# Reading a minibinder's interface with a DUF934 protein

The surface this minibinder covers is formed mostly by short helices and neighbouring loops, with nonpolar side chains lying among charged ones. It belongs to a DUF934 domain-containing protein from Nevskiaceae, and the sequence shown may be a single domain.

Target: MRTLIRNGRIETDDYVWLSDDAELPANGKFIVSLTRWQQQRESLAMDALCVGVNVPNTVDISTVIDDLRGQPLIALSFPSFADGRAYSQARLLRDRHQYTGEIRATGNAVVLDQLAMLQCCGFTSFALRDDQNPLHCLDALRPIDLAYQPVDTHASLVSTLRRAAAA

Starting binder: MKFAPKWYKLYKSFKKKLKIYKEELKRNPKEGKKLLKRLRRLIIQARNIFYHFQKYYPDDEEVKDLYDNFKELLKEV

Backbone model:
Amino acid sequence: MRTLIRNGRIETDDYVWLSDDAELPANGKFIVSLTRWQQQRESLAMDALCVGVNVPNTVDISTVIDDLRGQPLIALSFPSFADGRAYSQARLLRDRHQYTGEIRATGNAVVLDQLAMLQCCGFTSFALRDDQNPLHCLDALRPIDLAYQPVDTHASLVSTLRRAAAA
Amino acid sequence: MKFAPKWYKLYKSFKKKLKIYKEELKRNPKEGKKLLKRLRRLIIQARNIFYHFQKYYPDDEEVKDLYDNFKELLKEV
Repeated sequence: MRTLIRNGRIETDDYVWLSDDAELPANGKFIVSLTRWQQQRESLAMDALCVGVNVPNTVDISTVIDDLRGQPLIALSFPSFADGRAYSQARLLRDRHQYTGEIRATGNAVVLDQLAMLQCCGFTSFALRDDQNPLHCLDALRPIDLAYQPVDTHASLVSTLRRAAAA
Repeated sequence: MKFAPKWYKLYKSFKKKLKIYKEELKRNPKEGKKLLKRLRRLIIQARNIFYHFQKYYPDDEEVKDLYDNFKELLKEV
């Protein structure tokens, strides 16, 4: 189970990922595929359920925004460092579509070095790759200007080198 | 766009890191090379984000400016 950072804190993930074959539970918080959400929307929108949607990074958000707008969580995928399509998806959600819910970064590229850019694109939770140090990742999500304030150039250099070495 | 101030701050932090890591390269070549390689990867990704974002915001001057900024910064790494 991946370590979750959400809104600047290390948290236990309260969402359960449902495979397309899994029966719908009577209550709780679940992440389902976009396809399952679109097919079973009326059943999944029951008051006892809190449903997040996992959107493939090949999907143009503009074509599905009406399916997503009301949901509390949208999960977007970064399967490799070379595949950055989800950066654009998050920016469109925040900037063009005014989505205010949780946007979650998932996949094998959710690592220390990427967190600042993910945050700049509007991601608010991060399912860290299993080999990542959660405390170092939490530190990397501090406001950029606090991390690089020129109050003490020597201290800033040591902090920068220490974080880089840990990745 | 709403995210432009955060991106200009990130761009400035990459410029600061570039200066610091170039000095580390002189002091400790092996560690400096490692740090510059990681920074280069990030700058490439930032440039690519804004390259693709121009598709959605073709007339946004800040999107174009940030693309150009990251593109030029990449030449220095």

The structures are computed rather than measured, as is every verdict on whether a mutation strengthens, weakens or maintains binding.

In the 77-residue starting binder, the first helix lays Trp7 and Leu10 against the target's Met117 and Cys120, while Phe3 meets the target's Arg91 and Asp95. The second helix runs from the target's Asp113, past Tyr87 and Ser88, to Leu92 and Arg96. All mutations are in the binder, and each candidate is built from, and compared with, the best design so far.

## 1. Y56V

Y56V weakens predicted binding. Tyr56, on the binder's second helix, rests against the target's Leu92 and Arg96. Valine keeps the Leu92 contact and a backbone hydrogen bond to Arg96, but no longer packs against that arginine. A short, branched side chain probably covers this surface less well than a ring.

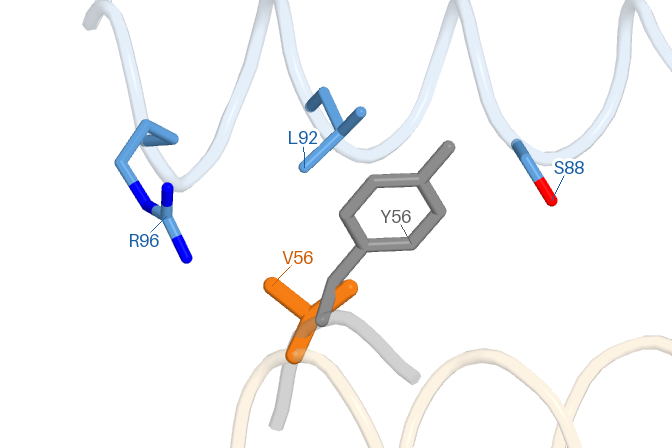
Y56V beside the target's Ser88, Leu92 and Arg96, with the old side chain gray, the new one orange and target residues blue. These views use one predicted model apiece and draw its polar contacts as dashes; the text goes by what most predictions agree on, which may be fewer bonds.

## 2. K2S, L10H, R27T, Y56F

Together, K2S, L10H, R27T and Y56F give a predicted loss. The binder settles differently: its His10 retains the target's Cys120 but loses Met117, and its Phe56 lies against the target's Ser88 and Leu92. Positions 2 and 27 had little or no contact to lose. A polar histidine may suit the sulfur-containing patch less than leucine does, though its effect is not isolated.

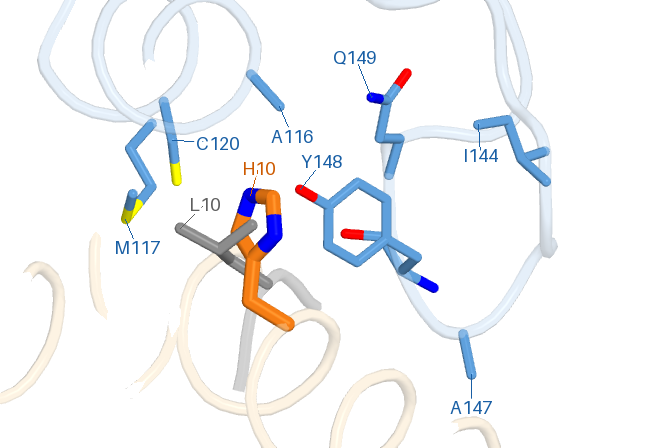
L10H near the target's Met117, Cys120 and Ile144.

## 3. W7S, E24L, R41W, Q45N

Combining W7S, E24L, R41W and Q45N is expected to reduce affinity sharply, and the binder can no longer be placed reliably. Its Trp7 had covered the target's Met117, Cys120 and Cys121, its Arg41 had paired with Asp113, and its Gln45 had hydrogen-bonded to Gln114. Losing a large ring, a positive charge and some polar reach could each be costly. Position 24 lay outside the interface.

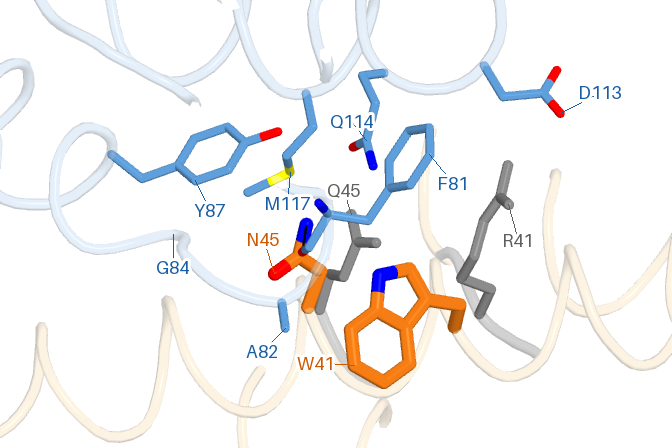
Q45N and R41W with the target's Phe81, Tyr87, Asp113 and Gln114.

## 4. F3W, K17R, K34R, Q45R

With F3W, K17R, K34R and Q45R, predicted binding is stronger, and this becomes the best design so far. The binder repositions, and its Trp3 keeps the contact with the target's Arg91 while hydrogen-bonding to Asp95, something an indole NH can do and a phenyl ring cannot.

The binder's Arg45 trades the bond to the target's Gln114 for bonds to the backbone of Phe81 and Ala82, and lies along Tyr87 and Met117. Positions 17 and 34 stay off the target. The new bonds are plausible contributors, but the gain belongs to the whole set.

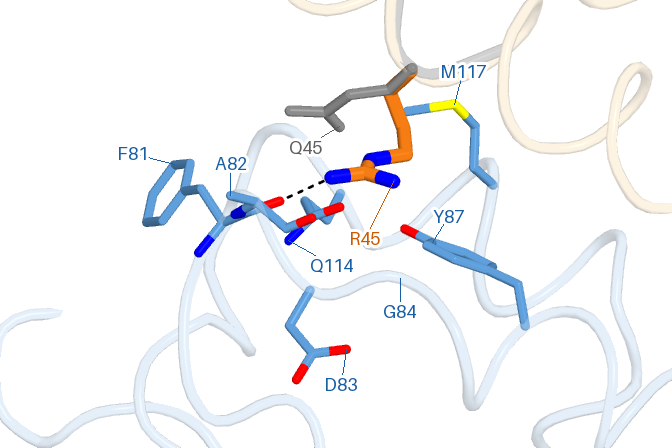
Q45R near the target's Phe81, Ala82, Tyr87 and Met117, with the old binder superposed on the new pose.

## 5. W3F, E62D

W3F with E62D brings a large predicted loss. The binder's Phe3 still meets the target's Arg91 but cannot hydrogen-bond to Asp95. Position 62, on the third helix, stays clear of the target. The missing bond is the likelier cause, although E62D may contribute.

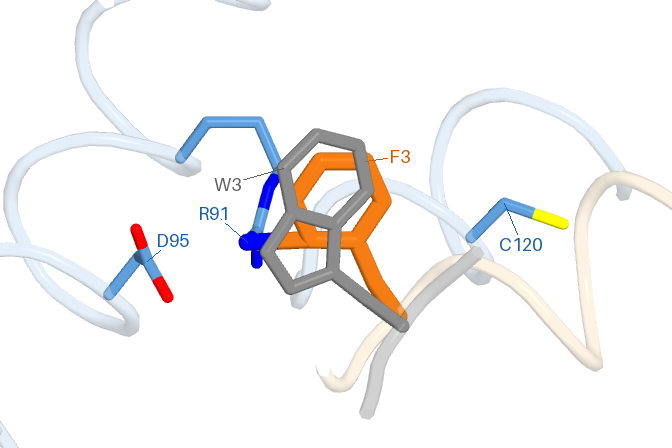
W3F beside the target's Arg91, Asp95 and Cys120.

## 6. P5K, K12R, Q54M, E62D

Predicted binding is weaker with P5K, K12R, Q54M and E62D. None of these positions engages the target consistently before or after, so the contacts offer no explanation. E62D also appeared in candidate 5, which is a reason for caution about blaming that loss wholly on W3F.

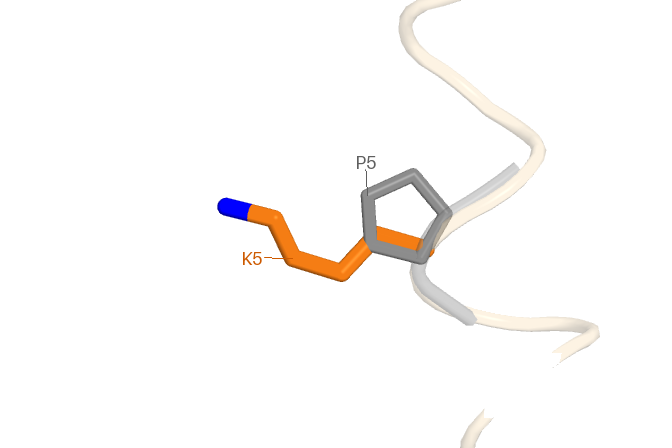
P5K, with the old binder superposed on the new pose and no target residue near enough to draw.

## 7. K9T

K9T is expected to reduce affinity. In the best design so far, Lys9 on the binder's first helix leans against the target's Ile144, and threonine loses that contact. Lysine's long hydrocarbon stem can serve as a nonpolar surface, and threonine is probably too short to replace it.

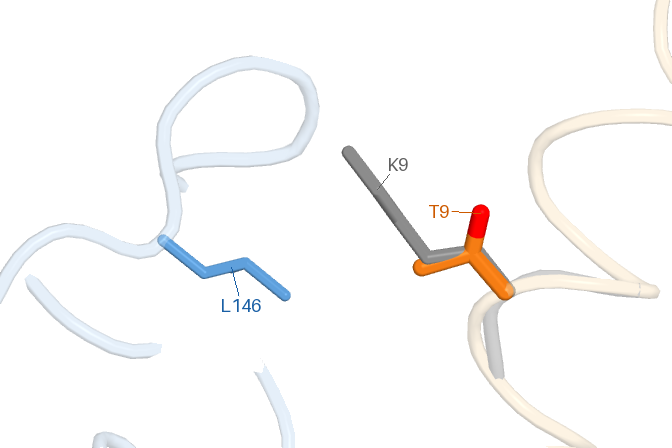
K9T near the target's Leu146, with the old binder superposed on the new pose.

## 8. E24L

E24L leaves predicted binding about the same and is not kept. The binder moves, but neither side chain at this first-helix position engages the target. This tolerance suggests that the other mutations caused the loss in candidate 3.

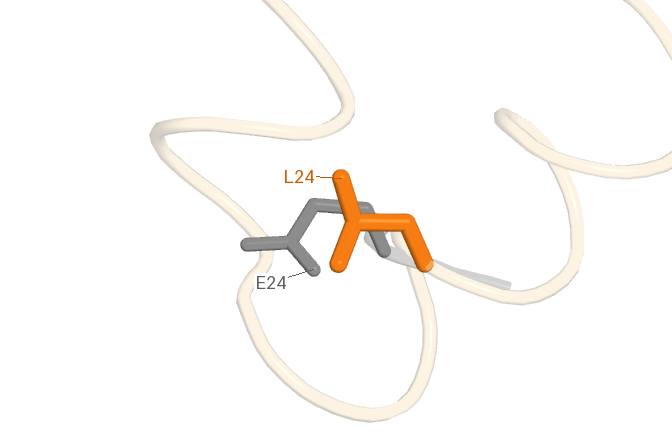
E24L, with no target residue near enough to draw.

## 9. P5H, L10E

Pairing P5H with L10E makes predicted binding much weaker. Position 5 stays off the target, while the binder's Leu10, which grazed the target's Ala116 and Met117, becomes a glutamate grazing only Met117. The interface rearranges, and despite new contacts elsewhere, the binder's Trp7 loses Cys120 and its Lys9 loses Ile144. A carboxylate beside this nonpolar patch may be the disturbance, though P5H cannot be excluded.

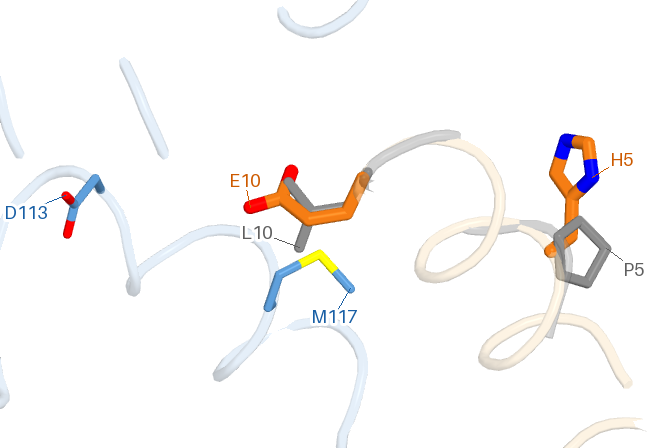
L10E and P5H with the target's Asp113 and Met117, the old binder superposed on the new pose.

## 10. H52D

H52D yields a predicted gain and is carried forward into the best design so far. Histidine and aspartate at this second-helix position both just brush the target's Ser88, so direct contacts do not explain the result. A negative charge might help on such a positively charged binder, but that is conjecture.

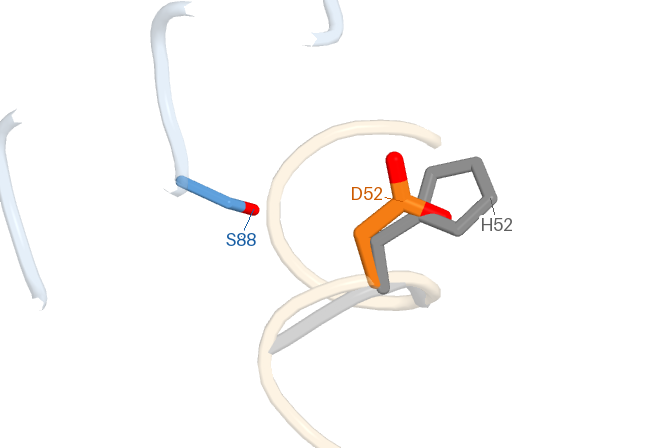
H52D beside the target's Ser88, with the old binder superposed on the new pose.

## 11. R38Y

R38Y produces a predicted loss. Arg38, on the binder's second helix, forms a salt bridge with the target's Asp113. Tyrosine still touches that aspartate in an altered binding position, but has no positive charge to offer. This lone mutation suggests that charge pairing matters here beyond simply filling space.

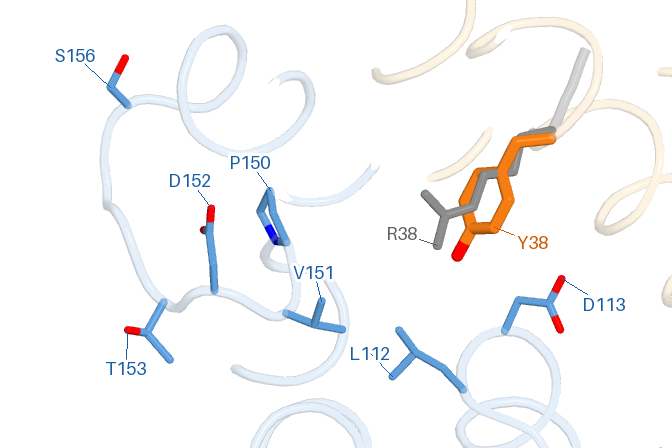
R38Y near the target's Leu112, Asp113 and Thr153.

## 12. W7R, R17Q, L42F, F53Y

W7R, R17Q, L42F and F53Y together are expected to reduce affinity greatly, and no dependable complex emerges. Previously the binder's Trp7 covered the target's Met117, Cys120 and Cys121, its Leu42 met Asp113, and its Phe53 lay against Ser88 and Arg91; position 17 was uninvolved. Arginine seems a poor substitute on the nonpolar patch, while the bulkier residues at 42 and 53 might crowd the interface. These effects cannot be separated.

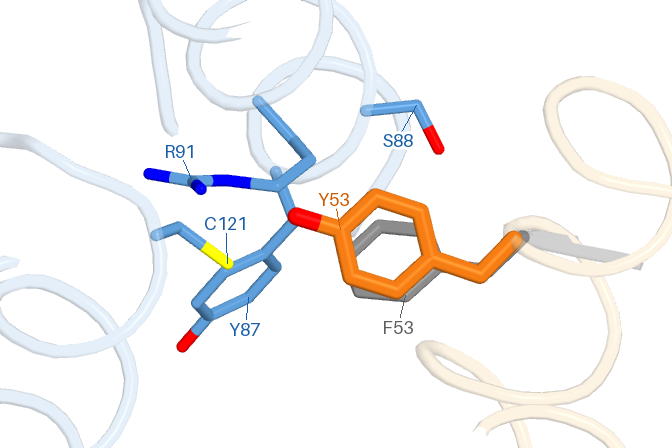
F53Y near the target's Tyr87, Ser88 and Arg91, with the variant superposed on the earlier pose.

## 13. L42K, I49F, D52P, F53W

A large predicted loss follows L42K, I49F, D52P and F53W, and the binder's placement becomes uncertain. All lie on the second helix, where the binder's Ile49 had fitted against the target's Tyr87 and Met117. Larger rings at 49 and 53 may not fit, and proline at 52 could distort the helix, since it lacks a backbone NH. Any benefit from lysine near the target's Asp113 would be hidden.

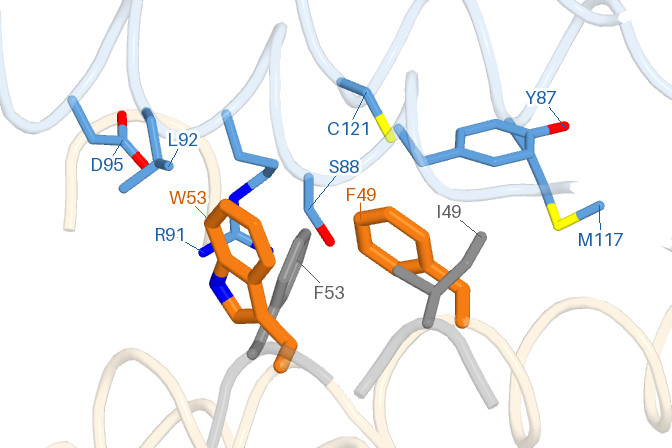
F53W and I49F among the target's Tyr87, Ser88, Arg91 and Met117.

## 14. L42M, R45Q

L42M with R45Q is expected to enhance affinity, making this the best design so far. In the adjusted complex, the binder's Met42 contacts the target's Asp113, as leucine did. Its restored Gln45 keeps arginine's contacts with the target's Tyr87 and Met117 and the bond to the Phe81 backbone, giving up the bond to Ala82.

Flexible methionine may fit more comfortably, but neither mutation is tested alone. Evidently arginine at 45 is not essential in this setting.

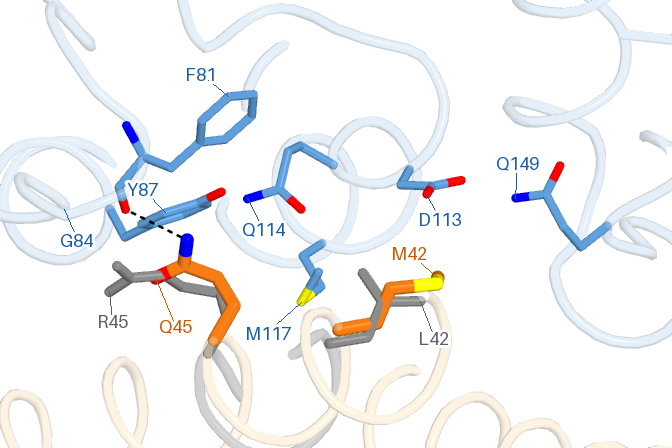
R45Q and L42M near the target's Phe81, Tyr87, Asp113 and Met117.

## 15. D52N, Y56F

D52N and Y56F make no appreciable difference to predicted binding and are not adopted. Although the binder moves, its Asn52 still skims the target's Ser88, and its Phe56 retains the Ser88 and Leu92 contacts and the backbone bond to Arg96. Alongside Y56V, this suggests that the ring matters more than the hydroxyl. It also casts doubt on any need for negative charge at 52.

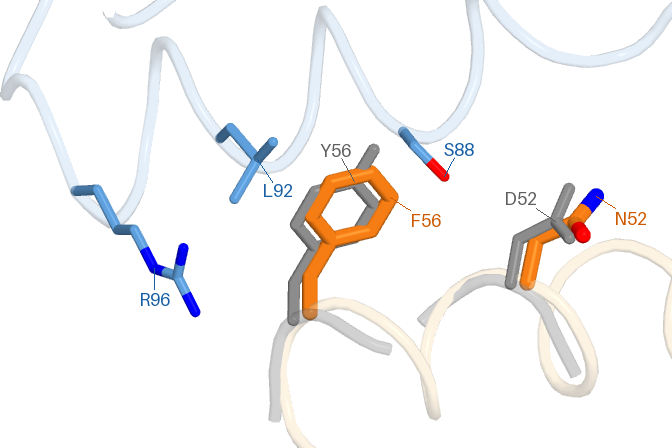
Y56F and D52N beside the target's Ser88, Leu92 and Arg96.

## 16. E24Q, L35M

Predicted affinity holds steady with E24Q and L35M, which are not kept. Position 24 remains outside the interface, and the binder's Met35 gives up leucine's contact with the target's Thr153. As the binder resettles, its Leu10 also leaves the target's Ile144. Both contacts appear dispensable.

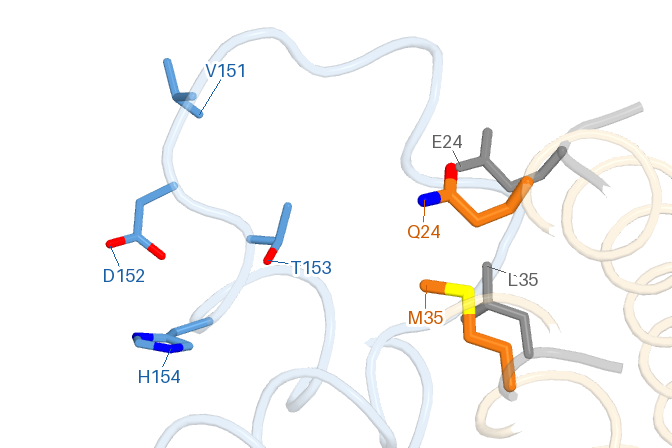
L35M and E24Q with the target's Val151, Asp152, Thr153 and His154.

## 17. R27H, R34V

R27H with R34V leaves predicted binding essentially unchanged, so the best design so far stands. The binder's Arg27 had only glanced off the target's His154, and neither new side chain engages the target. The binder shifts, again parting its Leu10 from the target's Ile144. These peripheral arginines seem to contribute little.

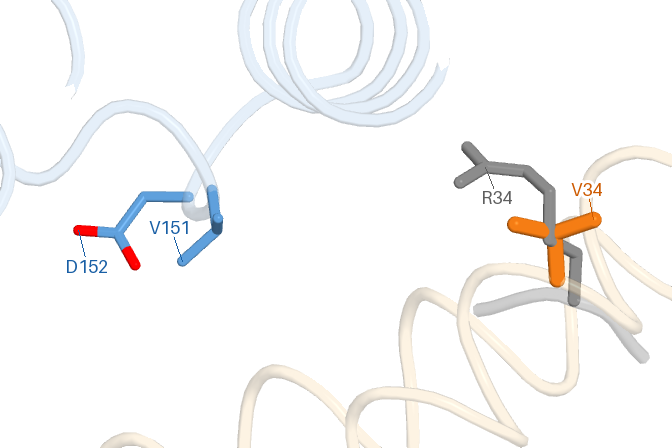
R34V near the target's Val151 and Asp152.

## 18. K6W, E31Y

With K6W and E31Y, predicted binding is far weaker. The binder's Lys6 only brushed the target's Cys120 and Ile144, whereas Trp6 presses against Ala116, Cys120 and Pro150. Position 31 loses a faint contact with the target's Thr153.

Meanwhile the binder moves. Its Asp52 gains a hydrogen bond to the target's Ser88, but its Trp3 loses packing against Asp95, Trp7 loses Cys121 and Leu10 loses Ile144. The added ring may pry established contacts apart, although E31Y could share responsibility.

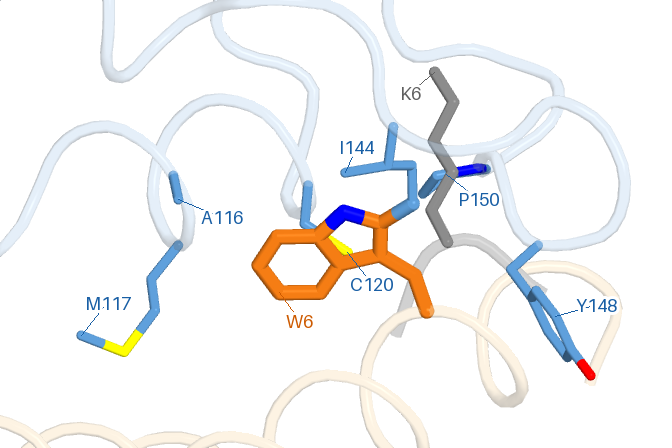
K6W among the target's Ala116, Met117, Cys120 and Pro150.

## The resulting design

Candidate 14 is the best overall, with a confidently modelled interface and much stronger predicted binding than the start. It carries F3W, K17R, K34R, L42M and H52D, with position 45 back at glutamine.

Final binder: MKWAPKWYKLYKSFKKRLKIYKEELKRNPKEGKRLLKRLRRMIIQARNIFYDFQKYYPDDEEVKDLYDNFKELLKEV

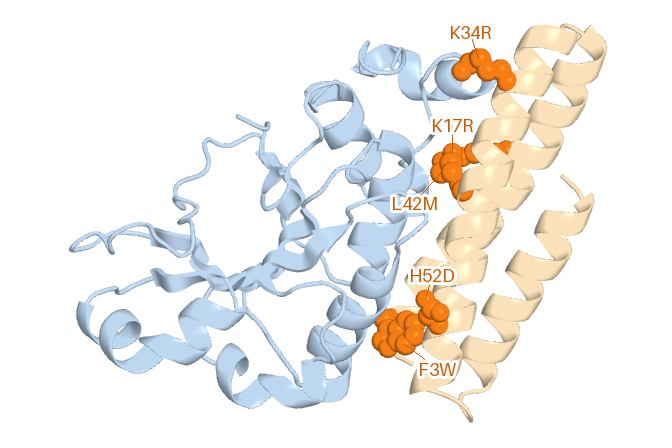
The final complex, with the target pale blue, the binder pale orange and side chains that differ from the start shown as orange spheres.

## What this target wants from a binder

On the binder's first helix, the predictions favor tryptophan at 3, lying against the target's Arg91 and bonding to Asp95, and tryptophan at 7, covering Met117, Cys120 and Cys121. They also favor a long side chain at 9 to reach the target's Ile144 and a nonpolar one at 10. Of these preferences, only that at 9 rests on a lone mutation.

On the second helix, they favor arginine at 38 opposite the target's Asp113, with methionine at 42 and glutamine at 45, the latter bonding to the Phe81 backbone. The binder's Ile49 and Phe53 cover the target's Tyr87, Ser88 and Arg91. Position 52 does better with aspartate than histidine, and asparagine appears tolerable. Position 56 suits an aromatic ring against the target's Leu92, while the binder's Tyr57, never varied, bonds to Asp95.

The predictions disfavor shortening 9 or 56 and swapping the arginine at 38 for a neutral ring. More tentatively, since these changes came in combinations, they argue against polar or charged residues at 7 and 10, extra bulk at 6, 49 or 53, and proline within the second helix.